Fitting a nanobody to a carboxymuconolactone decarboxylase family protein

The surface this nanobody covers is mostly helical, with some loop at either end of the target's chain. The target is a carboxymuconolactone decarboxylase family protein from Bacillota, possibly just one domain of it. Every structure and outcome here comes from computer prediction, and none is measured.

The target sequence: MARNHWTILGELDPELNDKITAWRTQLVNDNTKLERKYRELINVAMACILKQEPVILAHAKLAYQNGATKDEILGTVEQVLTMGGFPSFRMAMLTLDEFFHEEEQK

The starting nanobody: QVQLQESGGGLVQAGGSLRLSCAASGSTDDIYAMGWYRQAPGKQREFVAISEDGITTYAGSVKGRFTISRDNAKNTVYLQMNSLEPEDTAVYYCNVIKGYKDYWGQGTQVTVSA

Predicted complex (target, then binder):
């Protein structure tokens, strides 16, 4: 993995990095208050608003793996319009174009 | 852009271990996520594990038995598979997310005999 903000934090403040990693891992993997499908759809919407293409794709795939339909993922991206505007929506649709039209498992 | 080469598959008895490797080459800067999927004959490809944004996530069926790790210097992701069961028999595929696209390897066969 190339250098990123987690690598940098791990070098500069490893105790905080460890705590954040544990907390994030719990929310991603073990949050019992909301089923994984819905957590991943929320992550798709947030990533769209934050304009992070690889995050959008990763969490759309995780939502699908956890039982979300492609229609539900599309609806989530459409909901982004309410608070993310057209630029976030356009980027999300372009990012997920191949994902939405995929007939074979990749 | 990104070329992926898996290795380390083979035949192993139940209870045994294997370590898969996936080396990424080509345009490997800014790889966001690296992970593993598998496909048994007649079944859909299913998620196994992913290393994404510093967090590792596992499918329930492999949690506790499999460990994903990376070698940043070699752009290589590993899957350590312990306590293998016949149900783990599949072709294992490396998957990489860079930008708005994902990339897939050719796959490596893992066969677990009783």
């Amino acid at each position: 993995m190339a250098r990123n903000h987690w690598t940098i934090l791990g070098e500069l403040d490893p105790e905080l990095n460890d705590k954040i990693t544990a907390w994030r891992t719990q929310l991603v993997n073990d949050n019992t208050k909301l089923e994984r499908k819905y957590r991943e759809l929320i992550n798709v919407a947030m990533a769209c608003i934050l304009k992070q293409e690889p995050v959008i794709l990763a969490h759309a795939k995780l939502a699908y793996q956890n039982g979300a339909t492609k229609d539900e993922i599309l609806g989530t991206v459409e909901q982004v319009l309410t608070m993310g505007g057209f630029p976030s929506f356009r980027m999300a649709m372009l990012t997920l174009d191949e994902f939405f039209h995929e007939e074979e498992q990749k | 852009q990104v070329q992926l080469q898996e290795s380390g598959g083979g035949l192993v008895q139940a209870g045994g271990s294997l370590r898969l490797s996936c080396a990424a080459s080509g345009s490997t800067d800014d790889i966001y996520a690296m992970g593993w999927y598998r496909q048994a004959p007649g079944k859909q490809r299913e998620f196994v594990a992913i290393s994404e944004d510093g967090i590792t996530t596992y499918a329930g069926s492999v949690k506790g038995r499999f460990t994903i790790s990376r070698d940043n210097a070699k752009n290589t992701v590993y899957l350590q598979m312990n306590s293998l069961e016949p149900e783990d028999t599949a072709v294992y595929y490396c998957n990489v997310i860079k930008g708005y696209k994902d990339y897939w390897g050719q796959g490596t066969q893992v066969t677990v005999s009783a």

Residues are numbered sequentially along each chain, without an antibody numbering scheme. Each design makes one swap in the running best, which is initially the starting nanobody.

The first swap is Y32E, in the binder's CDR1 loop. The starting nanobody cannot be placed reliably on the target, so Y32 has no known partners. The predicted grip loosens. The variant has no dependable placement either, which leaves no contacts to explain the loss.

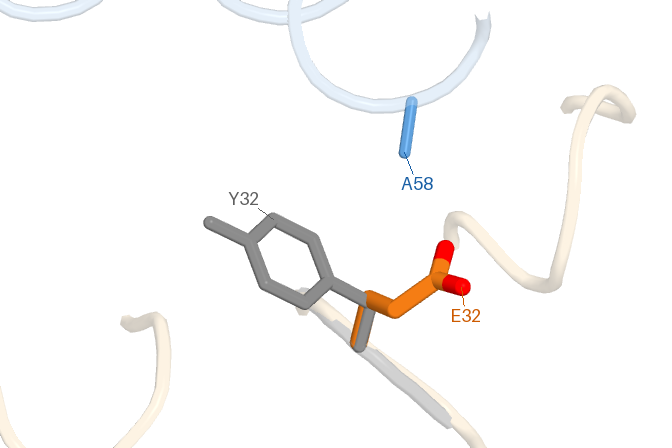
Y32E near target A58, with the old binder laid onto the new pose, the old side chain gray, the new one orange and target residues blue. The close-ups each come from a single predicted structure, whose polar contacts are dashed; some don't hold up in repeat predictions, and the text doesn't count them.

E52F changes a CDR2 glutamate whose partners are likewise unknown. Introducing it greatly increases predicted affinity, and this design becomes the running best. The binder now settles into a defined position, with F52 against target H59 and L62. An aromatic ring probably suits this patch because it can cover the leucine and histidine without the cost of burying a charge.

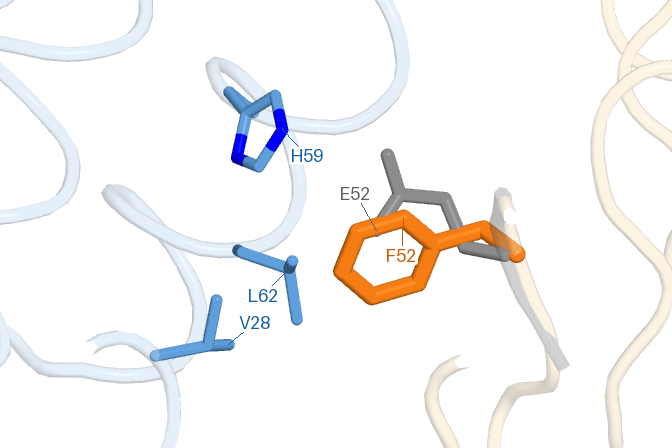
E52F with target V28, H59 and L62.

In CDR3, Y100F removes the hydroxyl from a tyrosine resting against target E53 and T95. Against the running best, predicted binding is about a tie, so the tyrosine stays. F100 keeps the same partners, and binder D102 picks up target L57. The hydroxyl seems to contribute little.

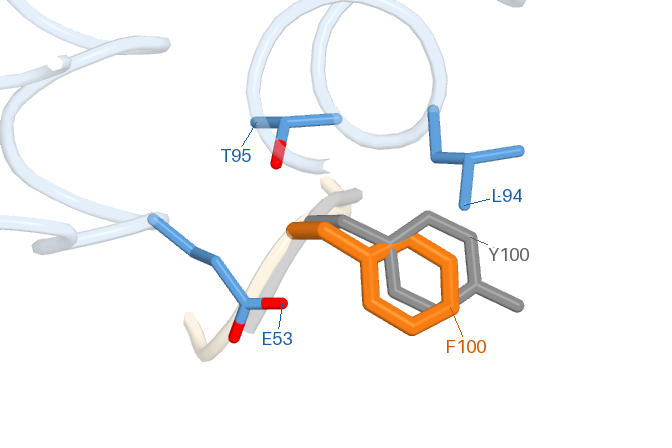
Y100F with target E53, L94 and T95.

Next door, G99E replaces a glycine that only grazes target E53 and P54. Modelled binding strength is far lower than for the running best. The binder no longer has a reliable position. A glutamate might crowd this spot, and repulsion from target E53 could add to the cost.

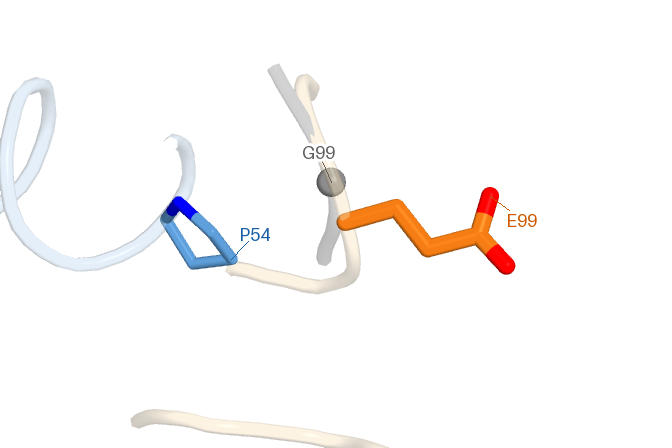
G99E with target P54.

D102W alters a CDR3 aspartate that forms a salt bridge with target K61 but also sits near the like-charged target E102. The predicted grip loosens. The tryptophan lies against target L57, K61 and F99, and binder N75 gains a hydrogen bond to the backbone of target M1. However, the salt bridge is gone and binder I97 loses K61. The added packing apparently cannot make up for that.

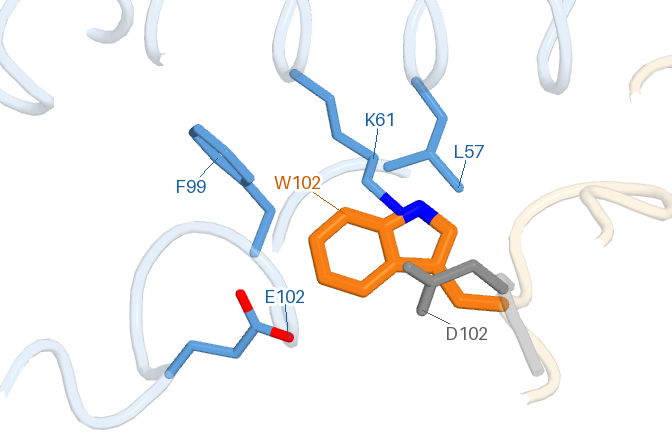
D102W with target L57, K61, F99 and E102.

D102L puts a smaller nonpolar side chain in place of the same aspartate, the partner of target K61. This sharply decreases predicted affinity, and no convincing placement remains. Both swaps suggest that pairing with the lysine is worth the nearby repulsion, with tryptophan's broad surface perhaps recovering part of the loss.

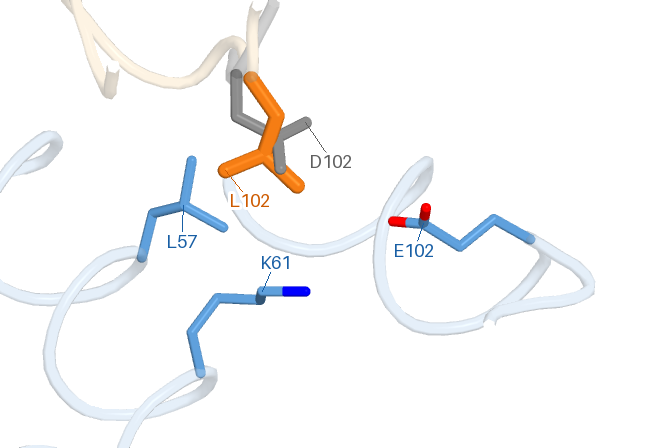
D102L with target L57, K61 and E102.

Y100S shrinks the binder tyrosine lying against target E53 and T95. In predicted binding, the advantage goes to the variant, which becomes the running best and carries E52F with it. Serine still reaches both partners, and binder R45, in the framework, now meets target Q105. Since phenylalanine changes little and serine helps, the ring looks dispensable, and removing it may let the binder settle more comfortably.

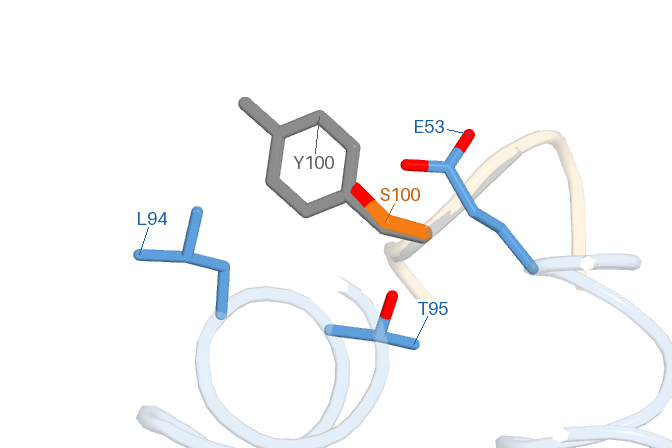
Y100S with target E53, L94 and T95.

In CDR2, I55L reshapes a side chain that packs against target R24 and V28. Computed binding strength is roughly level with the running best, so isoleucine stays. Leucine keeps both partners and adds target T25, while the backbone of binder D53 gains a hydrogen bond to target W6. Binder R45 and N72 lose target Q105 and M1, respectively. Either aliphatic shape seems to fit.

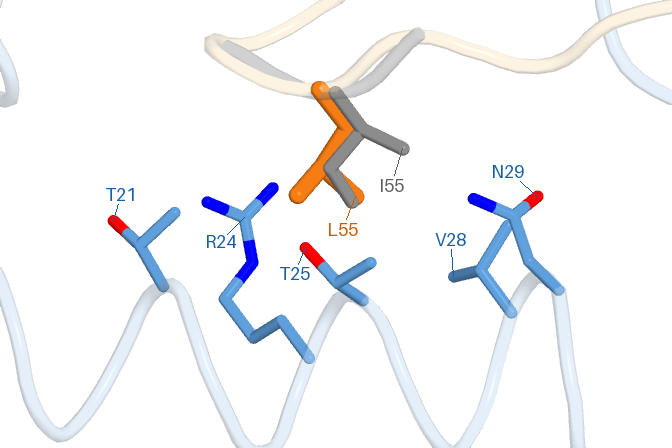
I55L with target T21, R24, T25, V28 and N29.

T56Y enlarges a CDR2 residue whose backbone hydrogen-bonds to target N29. The predicted grip neither tightens nor loosens appreciably, and the swap is not kept. The backbone bond survives, which probably explains the tolerance, since it needs no particular side chain. Elsewhere, binder D53 trades its hydrogen bond to target W6 for packing, and binder R45 leaves target Q105.

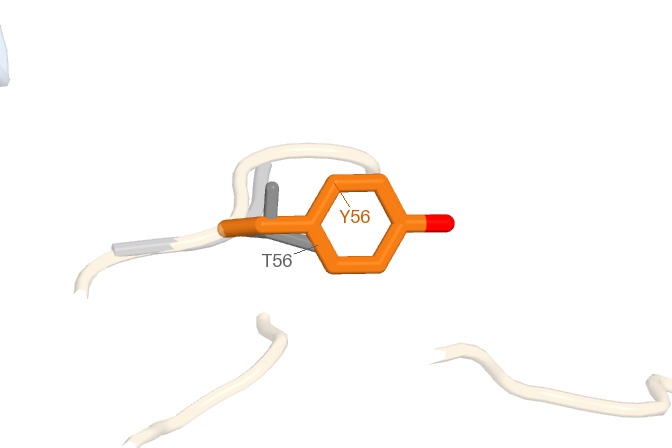
T56Y, with no target residue close enough to be drawn.

K101R changes a CDR3 lysine that forms a salt bridge with target E98. Introducing it leaves predicted affinity essentially unchanged, so lysine stays. The arginine merely brushes target L57, without the bridge, and binder Q44 stops packing against target Q105. This salt bridge appears to matter little, perhaps because exposed charges are nearly as well served by water.

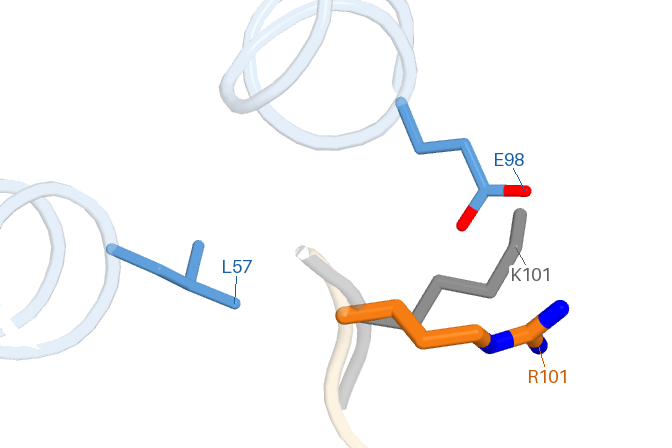
K101R with target L57 and E98.

T57M replaces a CDR2 threonine that hydrogen-bonds to target N29 and R36. The predicted advantage lies with the running best. Methionine packs against target V28, R36 and L62 but makes neither bond. Binder D53 gains a backbone bond to target W6, while binder F52 loses target L62 and binder N72 loses its bond to target M1. The longer side chain may be intruding on its neighbors as well as giving up polar contacts.

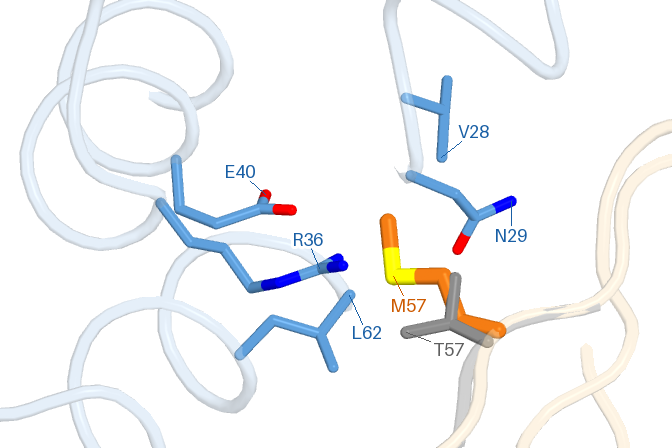
T57M with target V28, N29, R36, E40 and L62.

I97F enlarges a CDR3 isoleucine nestled among target P54, L57, A58 and K61. Predicted binding strength falls far below that of the running best. The model can no longer place the binder with confidence. Isoleucine probably fills this space already, leaving no room for a rigid ring.

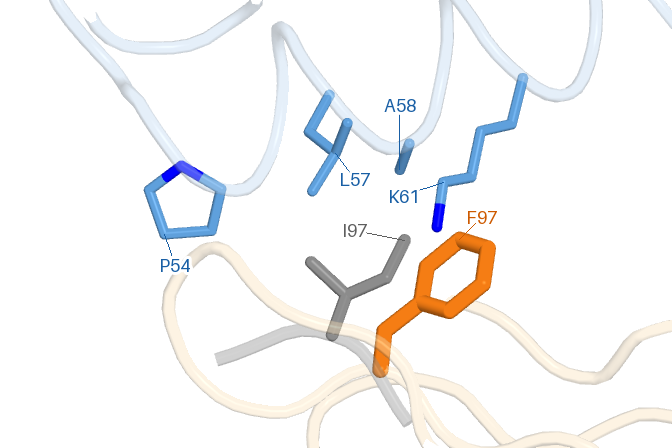
I97F with target P54, L57, A58 and K61.

D53R reverses a charge in CDR2. The aspartate hydrogen-bonds to target W6 and holds target R24 through both a salt bridge and a backbone hydrogen bond. The predicted grip loosens drastically, and the variant has no trustworthy position. The likely cause is that a long, positive side chain now faces the target's arginine, turning attraction into repulsion.

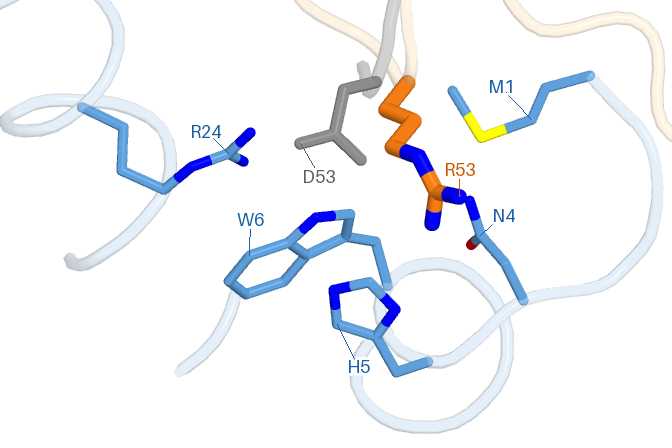
D53R, with the variant laid onto the earlier design's pose, near target M1, W6 and R24.

G99I puts a branched, uncharged side chain on the binder glycine that skims target E53 and P54. It decreases predicted affinity. Isoleucine makes no more contact than glycine does, and binder R45 loses target Q105. With glutamate also unfavorable, charge cannot be the whole story, and the loop may need glycine's small size or backbone freedom.

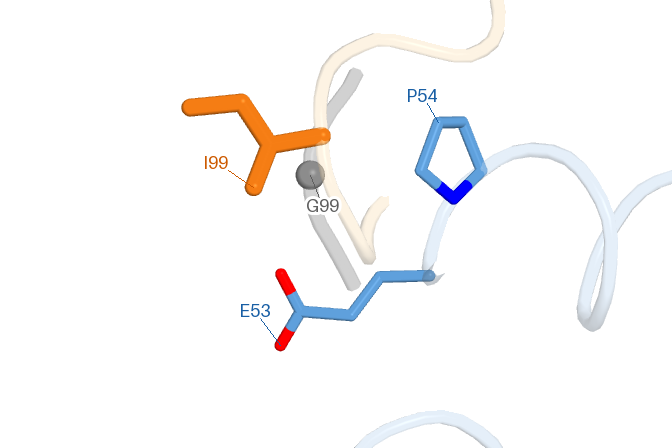
G99I with target E53 and P54.

I55Y brings an aromatic ring to the binder position resting on target R24 and V28. Predicted binding favors the running best by a wide margin. Tyrosine touches the same residues, but binder D53 loses its salt bridge with R24. Given that leucine is tolerated, the ring's bulk may be what disturbs the neighboring charge pair.

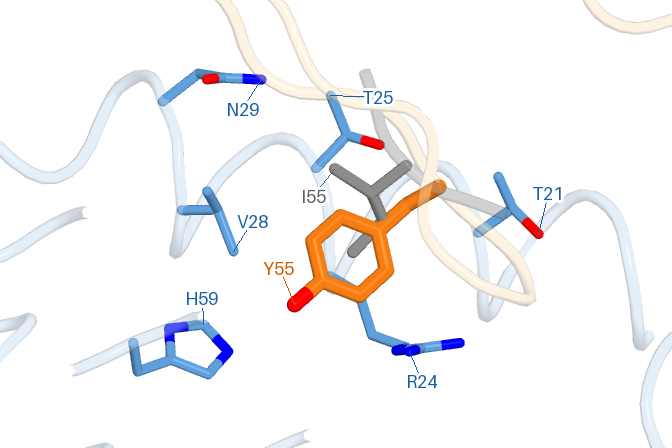
I55Y with target R24, T25, V28 and H59.

F52T trims the binder ring that lies against target H59 and L62. Modelled binding strength is lower than for the running best. Threonine loses both partners and only just reaches target A58. Binder D53 gains packing on target W6, but binder R70 and N72 lose contacts with target M1. With phenylalanine ahead of both glutamate and threonine, this site seems to reward a large nonpolar surface.

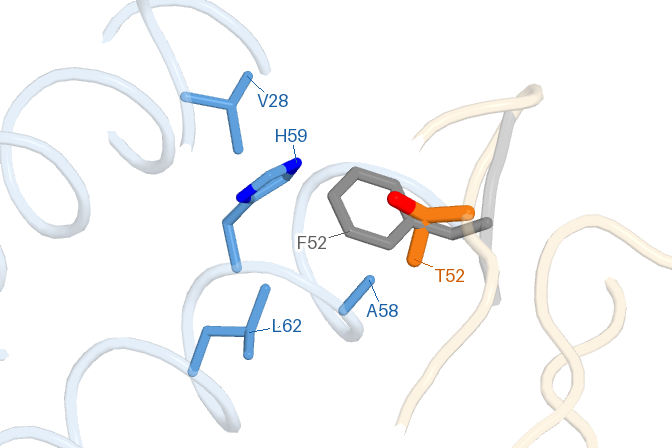
F52T with target V28, A58, H59 and L62.

T57N offers another polar side chain in place of the binder threonine bonded to target N29 and R36. The predicted grip loosens. Asparagine keeps both hydrogen bonds and also packs against N29, while binder D53 gains packing on target W6 and binder N72 loses its bond to target M1. These contacts do not clearly explain the drop. As methionine also loses, threonine's compact shape may matter alongside its hydroxyl.

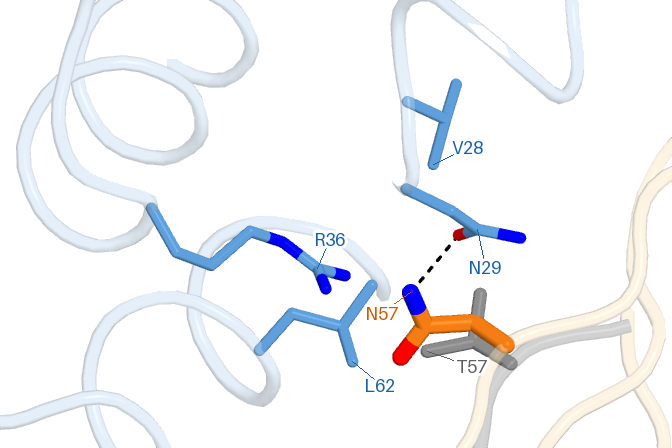
T57N with target V28, N29, R36 and L62.

I50M changes a CDR2 isoleucine that scarcely reaches target L62. Introducing it increases predicted affinity, making this design the running best. Methionine packs properly against L62, although binder N72 loses its bond to the backbone of target M1. The longer, flexible side chain probably closes a gap beside binder F52.

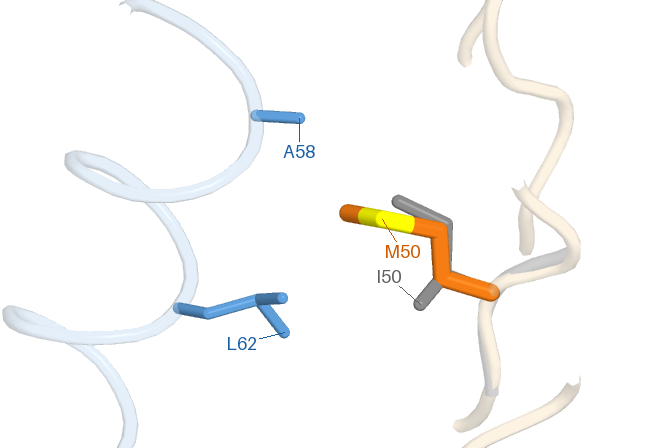
I50M with target A58 and L62.

The best design overall carries E52F, Y100S and I50M. Its predicted binding is far better than the starting nanobody's, though the modelled interface is only moderately confident.

The final sequence: QVQLQESGGGLVQAGGSLRLSCAASGSTDDIYAMGWYRQAPGKQREFVAMSFDGITTYAGSVKGRFTISRDNAKNTVYLQMNSLEPEDTAVYYCNVIKGSKDYWGQGTQVTVSA

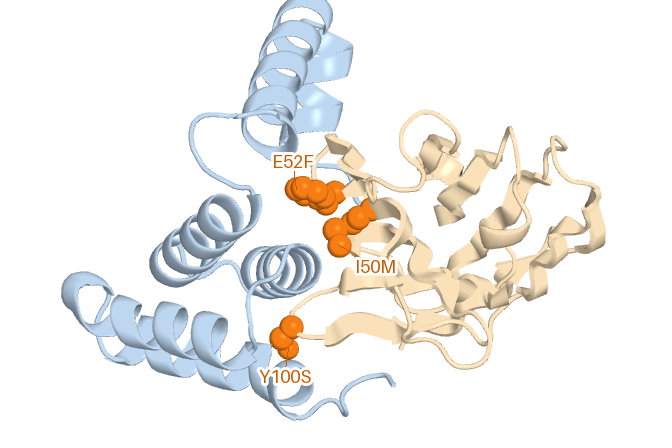
The whole final complex, with the target pale blue, the binder pale orange and the side chains that differ from the start as orange spheres.

The predictions favor nonpolar cover for the target helix running from P54 to L62. On the binder, that means an aromatic ring at 52 against target H59 and L62, methionine at 50 reaching L62, and isoleucine at 97 beside target L57 and A58. Binder Y32 also rests on this helix in the final model. Around that core, they favor aspartates at binder 53 and 102 facing target R24 and K61, threonine at 57 for target N29 and R36, and isoleucine or leucine at 55 against target V28.

Small residues are preferred in the middle of the binder's CDR3, with glycine at 99 and serine at 100, while binder positions 56 and 101 tolerate the swaps tried. The changes predicted to be worth avoiding are rings at binder 55 or 97, added bulk at 99, glutamate at 32 or 52, and losing the acid at 53 or 102. Extra packing is favored where it fills a gap and leaves the neighboring contacts that matter in place.